The surface that the binder covers on the target, an HTH arsR-type domain-containing protein from Pseudomonadota, is mostly helical. It includes a short loop and the start of the following helix, where serine, proline and glycine sit near a phenylalanine and a histidine, along with parts of neighbouring helices. The binder is a nanobody, numbered sequentially along its chain and not by an antibody scheme. None of these binders has been made or assayed; all structures and binding effects are predictions.

Target sequence: MDSNLVVRALGALAHESRLAIFRALVVAGPEGMPAGEIAQQLGLSPSGLSFHLKDLSHAGLVNSEQKGRFIFYSANFDAMNGLLGFLTENCCAGADCSVQGASQCQGAKS

Starting nanobody: EVQLVESGGGLVQPGGSLTLSCAASGFSISTYGLAWYRQAPGKKRELVAGIDTNGETHYMDSVKGRFTISRDNAKNSVYLQMNSLRAEDTAVYYCAAETYEYGEPVAYWGQGTLVTVSS

Co-folded model of the target and the binder:
Amino acid sequence: MDSNLVVRALGALAHESRLAIFRALVVAGPEGMPAGEIAQQLGLSPSGLSFHLKDLSHAGLVNSEQKGRFIFYSANFDAMNGLLGFLTENCCAGADCSVQGASQCQGAKS
Amino acid sequence: EVQLVESGGGLVQPGGSLTLSCAASGFSISTYGLAWYRQAPGKKRELVAGIDTNGETHYMDSVKGRFTISRDNAKNSVYLQMNSLRAEDTAVYYCAAETYEYGEPVAYWGQGTLVTVSS
Repeated sequence: MDSNLVVRALGALAHESRLAIFRALVVAGPEGMPAGEIAQQLGLSPSGLSFHLKDLSHAGLVNSEQKGRFIFYSANFDAMNGLLGFLTENCCAGADCSVQGASQCQGAKS
Repeated sequence: EVQLVESGGGLVQPGGSLTLSCAASGFSISTYGLAWYRQAPGKKRELVAGIDTNGETHYMDSVKGRFTISRDNAKNSVYLQMNSLRAEDTAVYYCAAETYEYGEPVAYWGQGTLVTVSS
């Protein structure tokens, strides 16, 4: 993931509501959740949520899919893992940050 | 009777300005989020700007820095100041009051006001 894309993703997450939305979608998993449920769970106005979802989508952090009458939003786990990989790349100047041989600087799922 | 009535649309030159107004009657806007949508010929209606009950504002990227949404709860009205207008801003503009109810983000729609930006 290139540095400019990382900056865009971090910029999109640097808002209390957008961070909460992204976290809720991460918790919901690959199936995601519809916009009405996101708005209700987080107490967000529909237009505010719509703009936040657009900002998150433009940053590559959120995907959408039509499932019947509803549009479901889900976290882009590949983008999330790419962001985490960039931030943890060469952690501790390439030295082992842990004293054991376990994987370090891993993504959300092993 | 619940109504949202837009005004202030018209023909304007590129680079010009317009102020759209939307007056609500039959309900108080104070407990609603408010938004402006637009629909250009042959295109889907799109969200342009929104303002929450706490006054926080949101804008689509192509209008940021050019458009300003505001609300005056005492006058039961919402406004859209449009500056540096471009041909791409030509559309029918709709005022909307928001709802949290599933599936339908808008409780009330206005009738629309036409904005034409022509060189």

Each round makes one mutation in the template, the best design so far, which is initially the starting nanobody.

Round 1 puts glycine in place of Glu56, a CDR2 residue that hydrogen-bonds to target His15. Predicted affinity is about the same, and the template is unchanged. Gly56 has no lasting contact, while binder Tyr100 exchanges target Leu44 and Ser45 for Ala35 and Gly36. The glutamate's hydrogen bond appears to bring little net benefit.

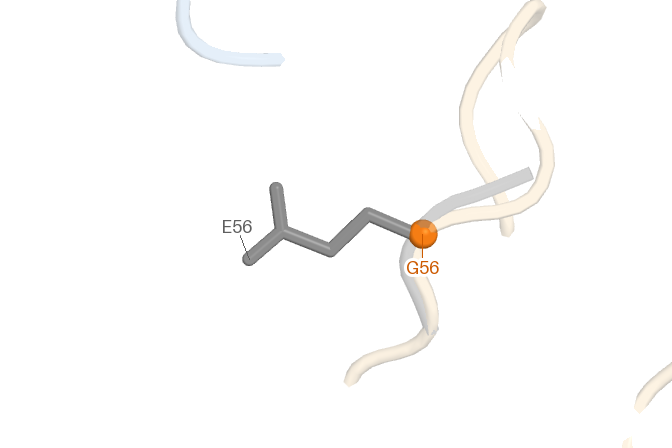
Glycine (orange) in place of Glu56 (gray), with the old binder laid onto the new pose and no target residue (blue in other close-ups) near enough to draw. The close-ups each come from a single predicted structure, whose polar contacts are dashed; the text counts only contacts that most of the models share.

Round 2 tries histidine in place of Glu98 in CDR3. The glutamate lies against target Pro46 and Ser47 and hydrogen-bonds to the serine's backbone and side chain. Computed binding goes down, so Glu98 stays. The variant cannot be placed reliably on the target. A carboxylate suits the exposed backbone NH groups at the start of a helix, and an imidazole probably cannot reproduce that arrangement.

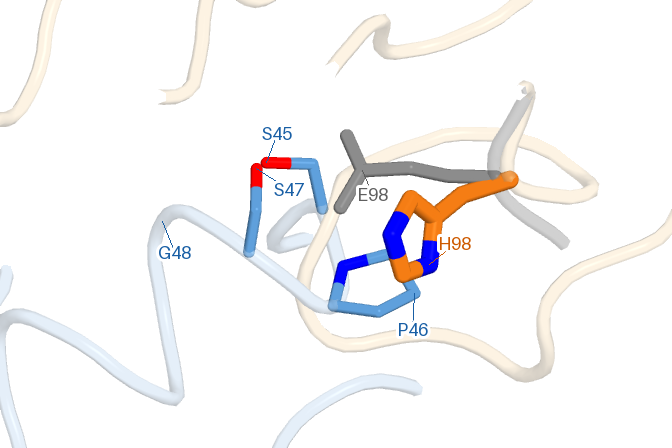
Histidine in place of Glu98, laid onto the earlier pose beside target Ser45, Pro46, Ser47 and Gly48.

In round 3, aspartate stands in place of Thr99, a CDR3 residue that only grazes target Pro46. The mutation is predicted to be tolerated but is not adopted. Aspartate makes the same marginal contact, which suggests that this side chain has little direct hold on the target.

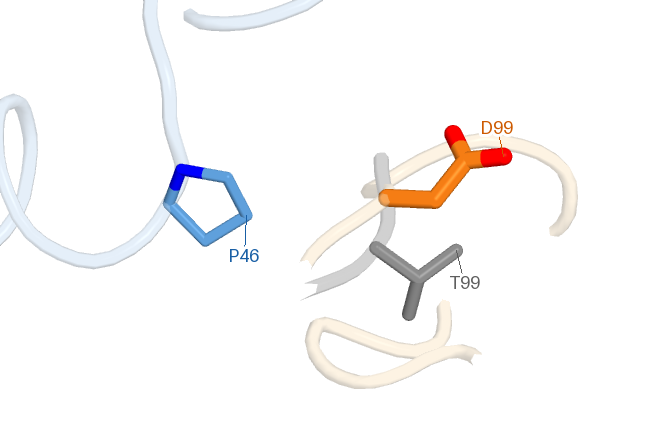
Aspartate in place of Thr99, near target Pro46.

Round 4 introduces tyrosine in place of His58, which rests against target Gly48, Phe51 and His52 from CDR2. Predicted affinity is higher, and the variant becomes the template. Tyr58 meets the same residues, so no new partner explains the gain. Its larger ring may cover this helix face better, since glycine leaves room for a flat side chain to approach.

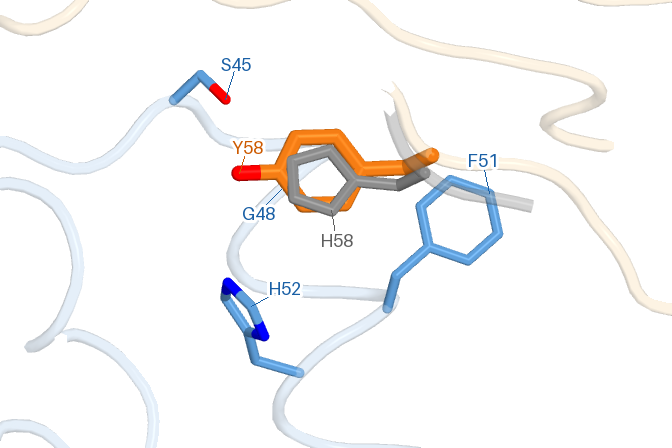
Tyrosine in place of His58, with target Ser45, Gly48, Phe51 and His52.

Round 5 tests arginine in place of Thr99, at the fringe of target Pro46. Computed binding goes up, and Arg99 is carried forward. The arginine also just brushes the proline, but other contacts change. Binder Asp52 hydrogen-bonds to the backbone and side chain of target Ser45, and binder Glu56 gains a bond to target Ser17. Binder Leu47, Tyr58 and Glu98 lose packing against target Phe51, His52 and Ser47, respectively. The benefit may be indirect, as the arginine's own contact does not account for it.

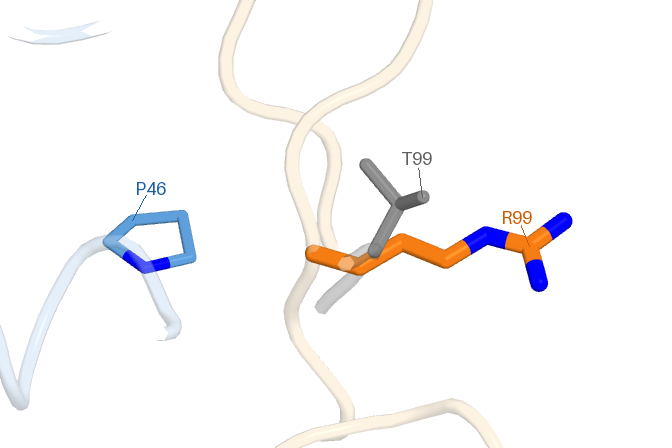
Arginine in place of Thr99, near target Pro46.

Round 6 puts aspartate in place of Tyr59, a CDR2 residue in slight contact with target Phe51. Predicted affinity holds level, and the template keeps its tyrosine. Asp59 is equally peripheral, so an aromatic ring here seems to add little to the interface.

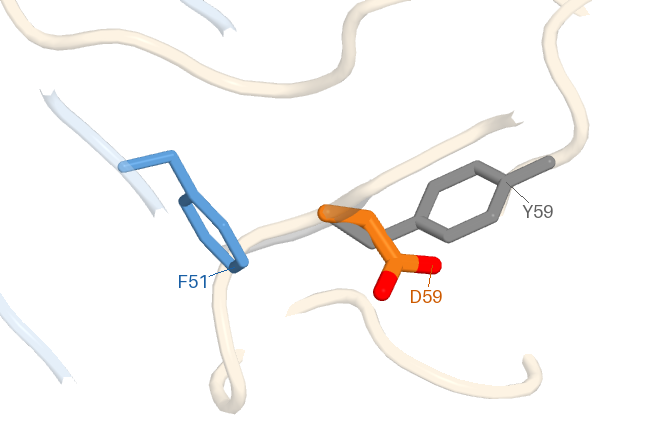
Aspartate in place of Tyr59, near target Phe51.

The mutation in round 7 is threonine in place of Tyr100, whose ring extends from CDR3 over target Gly36, Ala39, Ser45, Pro46 and Leu49. It is predicted to be severely damaging and is discarded. Thr100 has no persistent contact, and the nanobody shifts. Binder Leu47 and Glu98 regain their packing, but the hydrogen bonds from binder Asp52 to target Ser45 and from binder Glu56 to target Ser17 disappear. Threonine is probably too short to reach this largely nonpolar patch, where the ring may steady the whole pose.

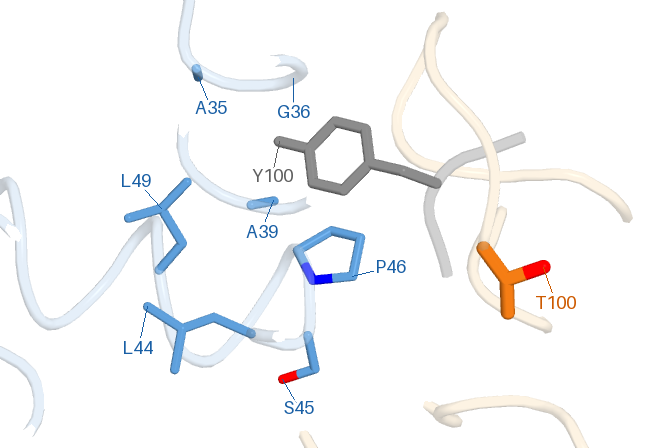
Threonine in place of Tyr100, with target Ala35, Gly36, Ala39, Leu44, Ser45, Pro46 and Leu49.

Round 8 tries valine in place of Glu98, which touches target Pro46 and remains hydrogen-bonded to target Ser47. Predicted affinity is far lower, and the glutamate is retained. No dependable pose emerges. A valine side chain cannot form hydrogen bonds, and together with the histidine result this points to a need for the glutamate's reach and acceptor geometry.

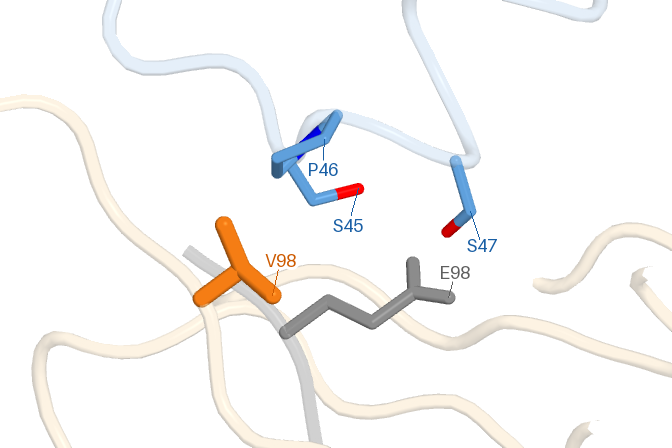
Valine in place of Glu98, with target Ser45, Pro46 and Ser47.

Round 9 introduces glutamate in place of Asp52, the CDR2 residue bonded to the backbone and hydroxyl of target Ser45. The mutation is predicted to be advantageous and enters the template. Glu52 keeps those bonds and adds packing against target Leu44 and Ser45. In the binder framework, Tyr37 gains a hydrogen bond to target Ser47, and Leu47 returns to target Phe51. Hydrogen bonds that the previous template made from binder Glu56 to target His52, and from binder Tyr58 to target Ser45 and Ser47, are lost. The extra methylene plausibly lets the same acidic group engage the loop with a closer fit.

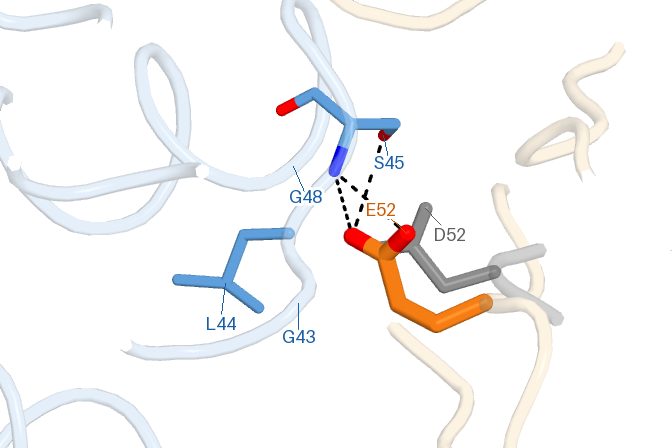
Glutamate in place of Asp52, with target Gly43, Leu44, Ser45 and Gly48.

In round 10, arginine stands in place of Glu52, which lies along target Leu44 and Ser45 and hydrogen-bonds to the latter. Computed binding goes down sharply, so Glu52 stays. The variant's position on the target is uncertain. Arginine is bulkier, positive and a hydrogen-bond donor, and it likely cannot serve a site that takes either acidic side chain as an acceptor.

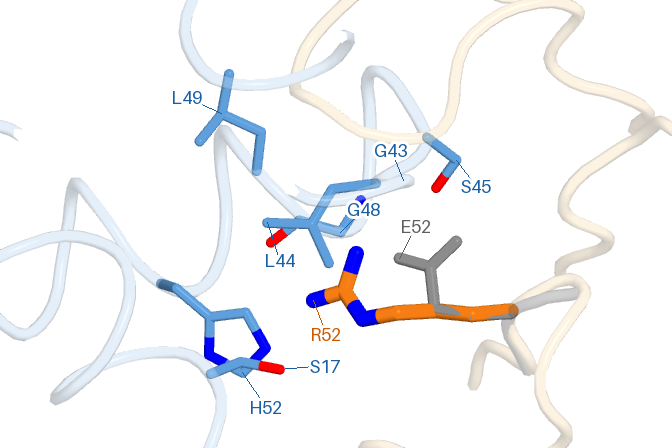
Arginine in place of Glu52, laid onto the earlier pose among target Ser17, Gly43, Leu44, Ser45, Gly48, Leu49 and His52.

Round 11 tests tyrosine in place of Thr53, a CDR2 residue with no regular target partner. Predicted affinity is essentially unchanged, and the mutation is not kept. The ring reaches target Gly43 and Leu44, while binder Tyr58 takes over from binder Tyr37 in bonding to target Ser47. The added contact may be too exposed to contribute much.

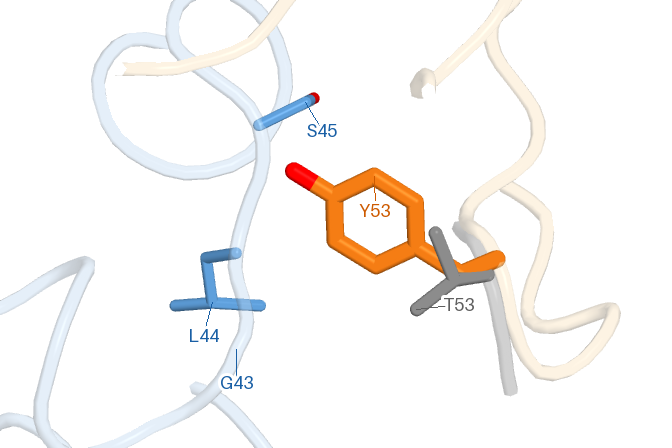
Tyrosine in place of Thr53, with target Gly43, Leu44 and Ser45.

Round 12 puts isoleucine in place of Glu56, which now hydrogen-bonds to target His15 and Ser17. Computed binding goes up, making this the new template. Ile56 sits against target Glu16, and the backbone of binder Thr57 forms a hydrogen bond to target His15. Binder Tyr58 trades packing against target Ser47 for His52. Because glycine made no difference here, albeit in an earlier template, removing the acid is probably not the whole explanation. The branched side chain may both supply packing and position the adjacent backbone.

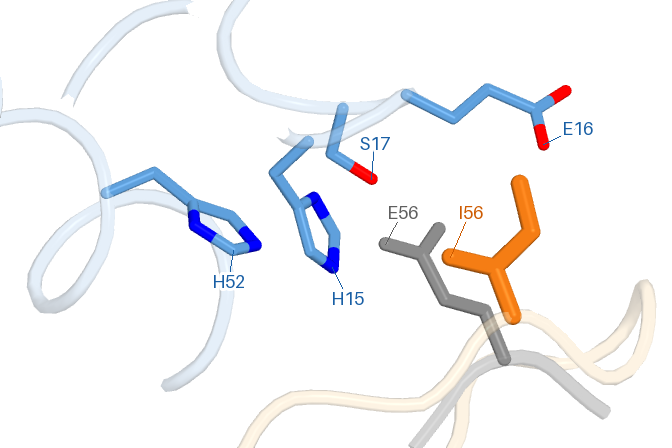
Isoleucine in place of Glu56, with target His15, Glu16, Ser17 and His52.

Round 13 tries lysine in place of Ile56, the residue resting on target Glu16. Predicted affinity is lower, and isoleucine remains. Lys56 preserves the contact and adds a salt bridge to that glutamate, and binder Tyr58 again touches target Ser47, but the backbone bond from binder Thr57 to target His15 is lost. An exposed ion pair competes with water and may not repay the loss of that bond or the cost of ordering a flexible side chain.

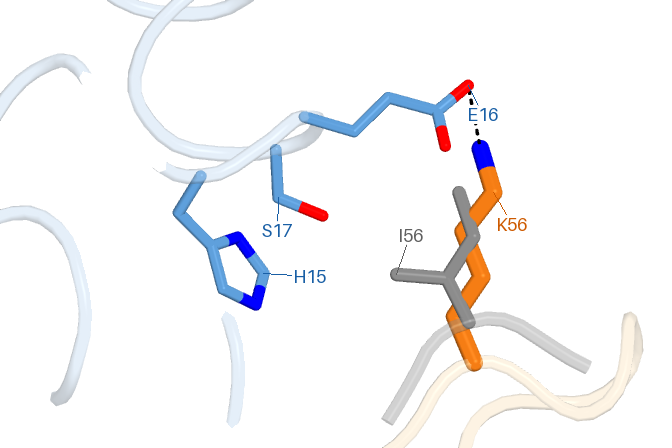
Lysine in place of Ile56, with target His15, Glu16 and Ser17.

The mutation in round 14 is lysine in place of Arg99, which skims target Pro46. It is predicted to be tolerated, and the template keeps arginine. Lysine's contact is just as faint. The two basic residues may share an effect of charge, although aspartate carried no penalty relative to threonine, so simple electrostatics is an incomplete explanation.

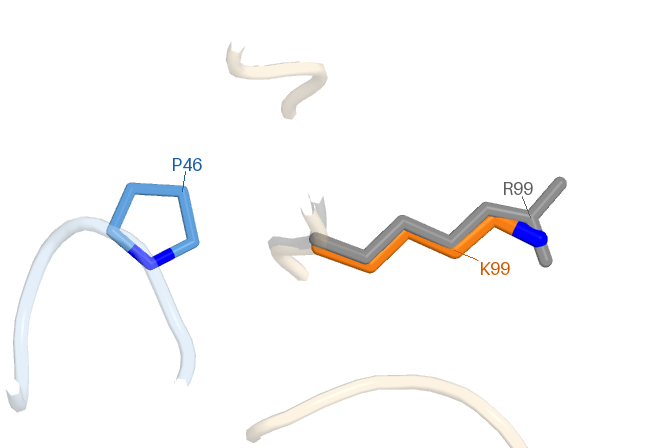
Lysine in place of Arg99, near target Pro46.

Round 15 introduces glutamine in place of Tyr58, which covers target Gly48, Phe51 and His52 and hydrogen-bonds to the glycine's backbone. Computed binding goes down, and Tyr58 is retained. Gln58 still meets target Phe51 and His52 and forms a hydrogen bond to the histidine, but it no longer engages the glycine. Binder Tyr37 also loses its bond to target Ser47. With both histidine and glutamine behind tyrosine, this site seems to prefer a broad ring bearing a hydroxyl.

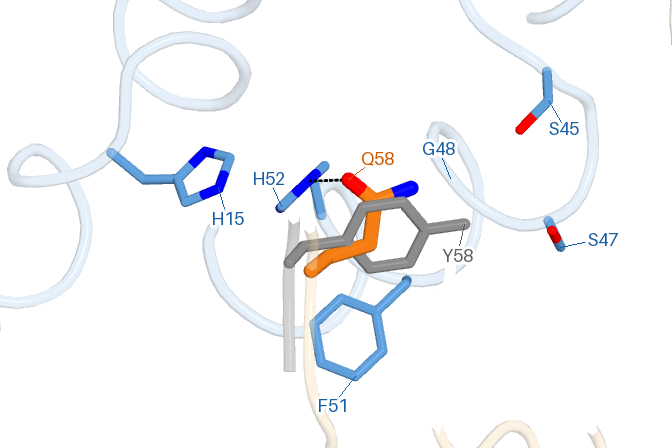
Glutamine in place of Tyr58, with target His15, Ser45, Ser47, Gly48, Phe51 and His52.

Round 16 tests tyrosine in place of Glu101, a CDR3 residue that makes no sustained contact with the target. Predicted affinity is about the same, and the template stands. Tyr101 finds no partner either, which probably explains why so large a chemical change has so little effect.

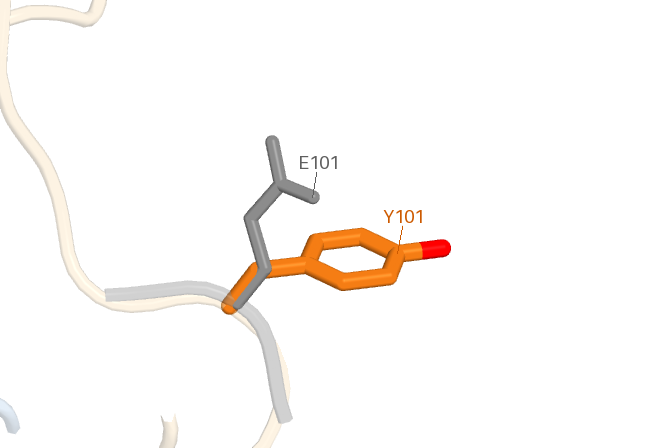
Tyrosine in place of Glu101, with no target residue near enough to draw.

The best design overall is the template from round 12. It carries glutamate in place of Asp52, isoleucine in place of Glu56, tyrosine in place of His58 and arginine in place of Thr99. Its predicted affinity is far higher than that of the starting nanobody, and its interface is modelled with confidence.

Final nanobody: EVQLVESGGGLVQPGGSLTLSCAASGFSISTYGLAWYRQAPGKKRELVAGIETNGITYYMDSVKGRFTISRDNAKNSVYLQMNSLRAEDTAVYYCAAERYEYGEPVAYWGQGTLVTVSS

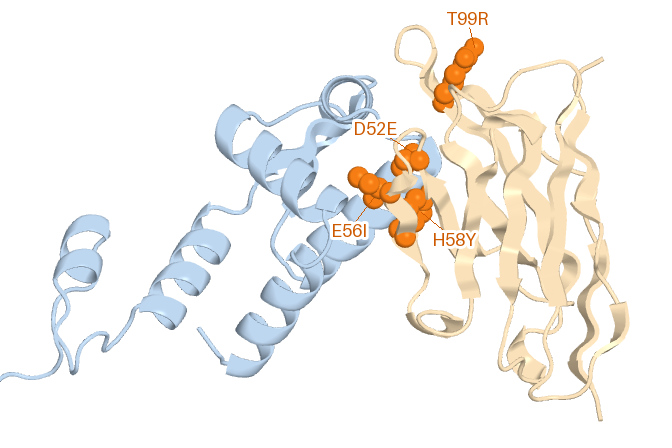
The final complex, with the target in pale blue, the binder in pale orange and the side chains that differ from the start as orange spheres.

The predictions favor a binder that meets the target's serines with acidic side chains and flanks them with aromatic rings. Binder Glu52 engages the backbone and hydroxyl of target Ser45, where it is preferred to the shorter aspartate, and binder Glu98 does the same at target Ser47. Binder Tyr100 covers target Gly36, Ala39, Ser45 and Pro46, while binder Tyr58 covers target Gly48, Phe51 and His52. Beside target Glu16, the favored residue at binder position 56 is the branched, nonpolar isoleucine. A basic residue is favored at binder position 99, for reasons the contacts leave open.

The changes to avoid are replacing the acids at binder positions 52 and 98 with basic, aromatic or nonpolar residues of the kinds tried, exchanging the tyrosines at 58 and 100 for smaller polar residues, and giving up Ile56 for a lysine salt bridge. The mutations tried at binder positions 53, 59 and 101 leave computed binding about level, even where they add contact with the target.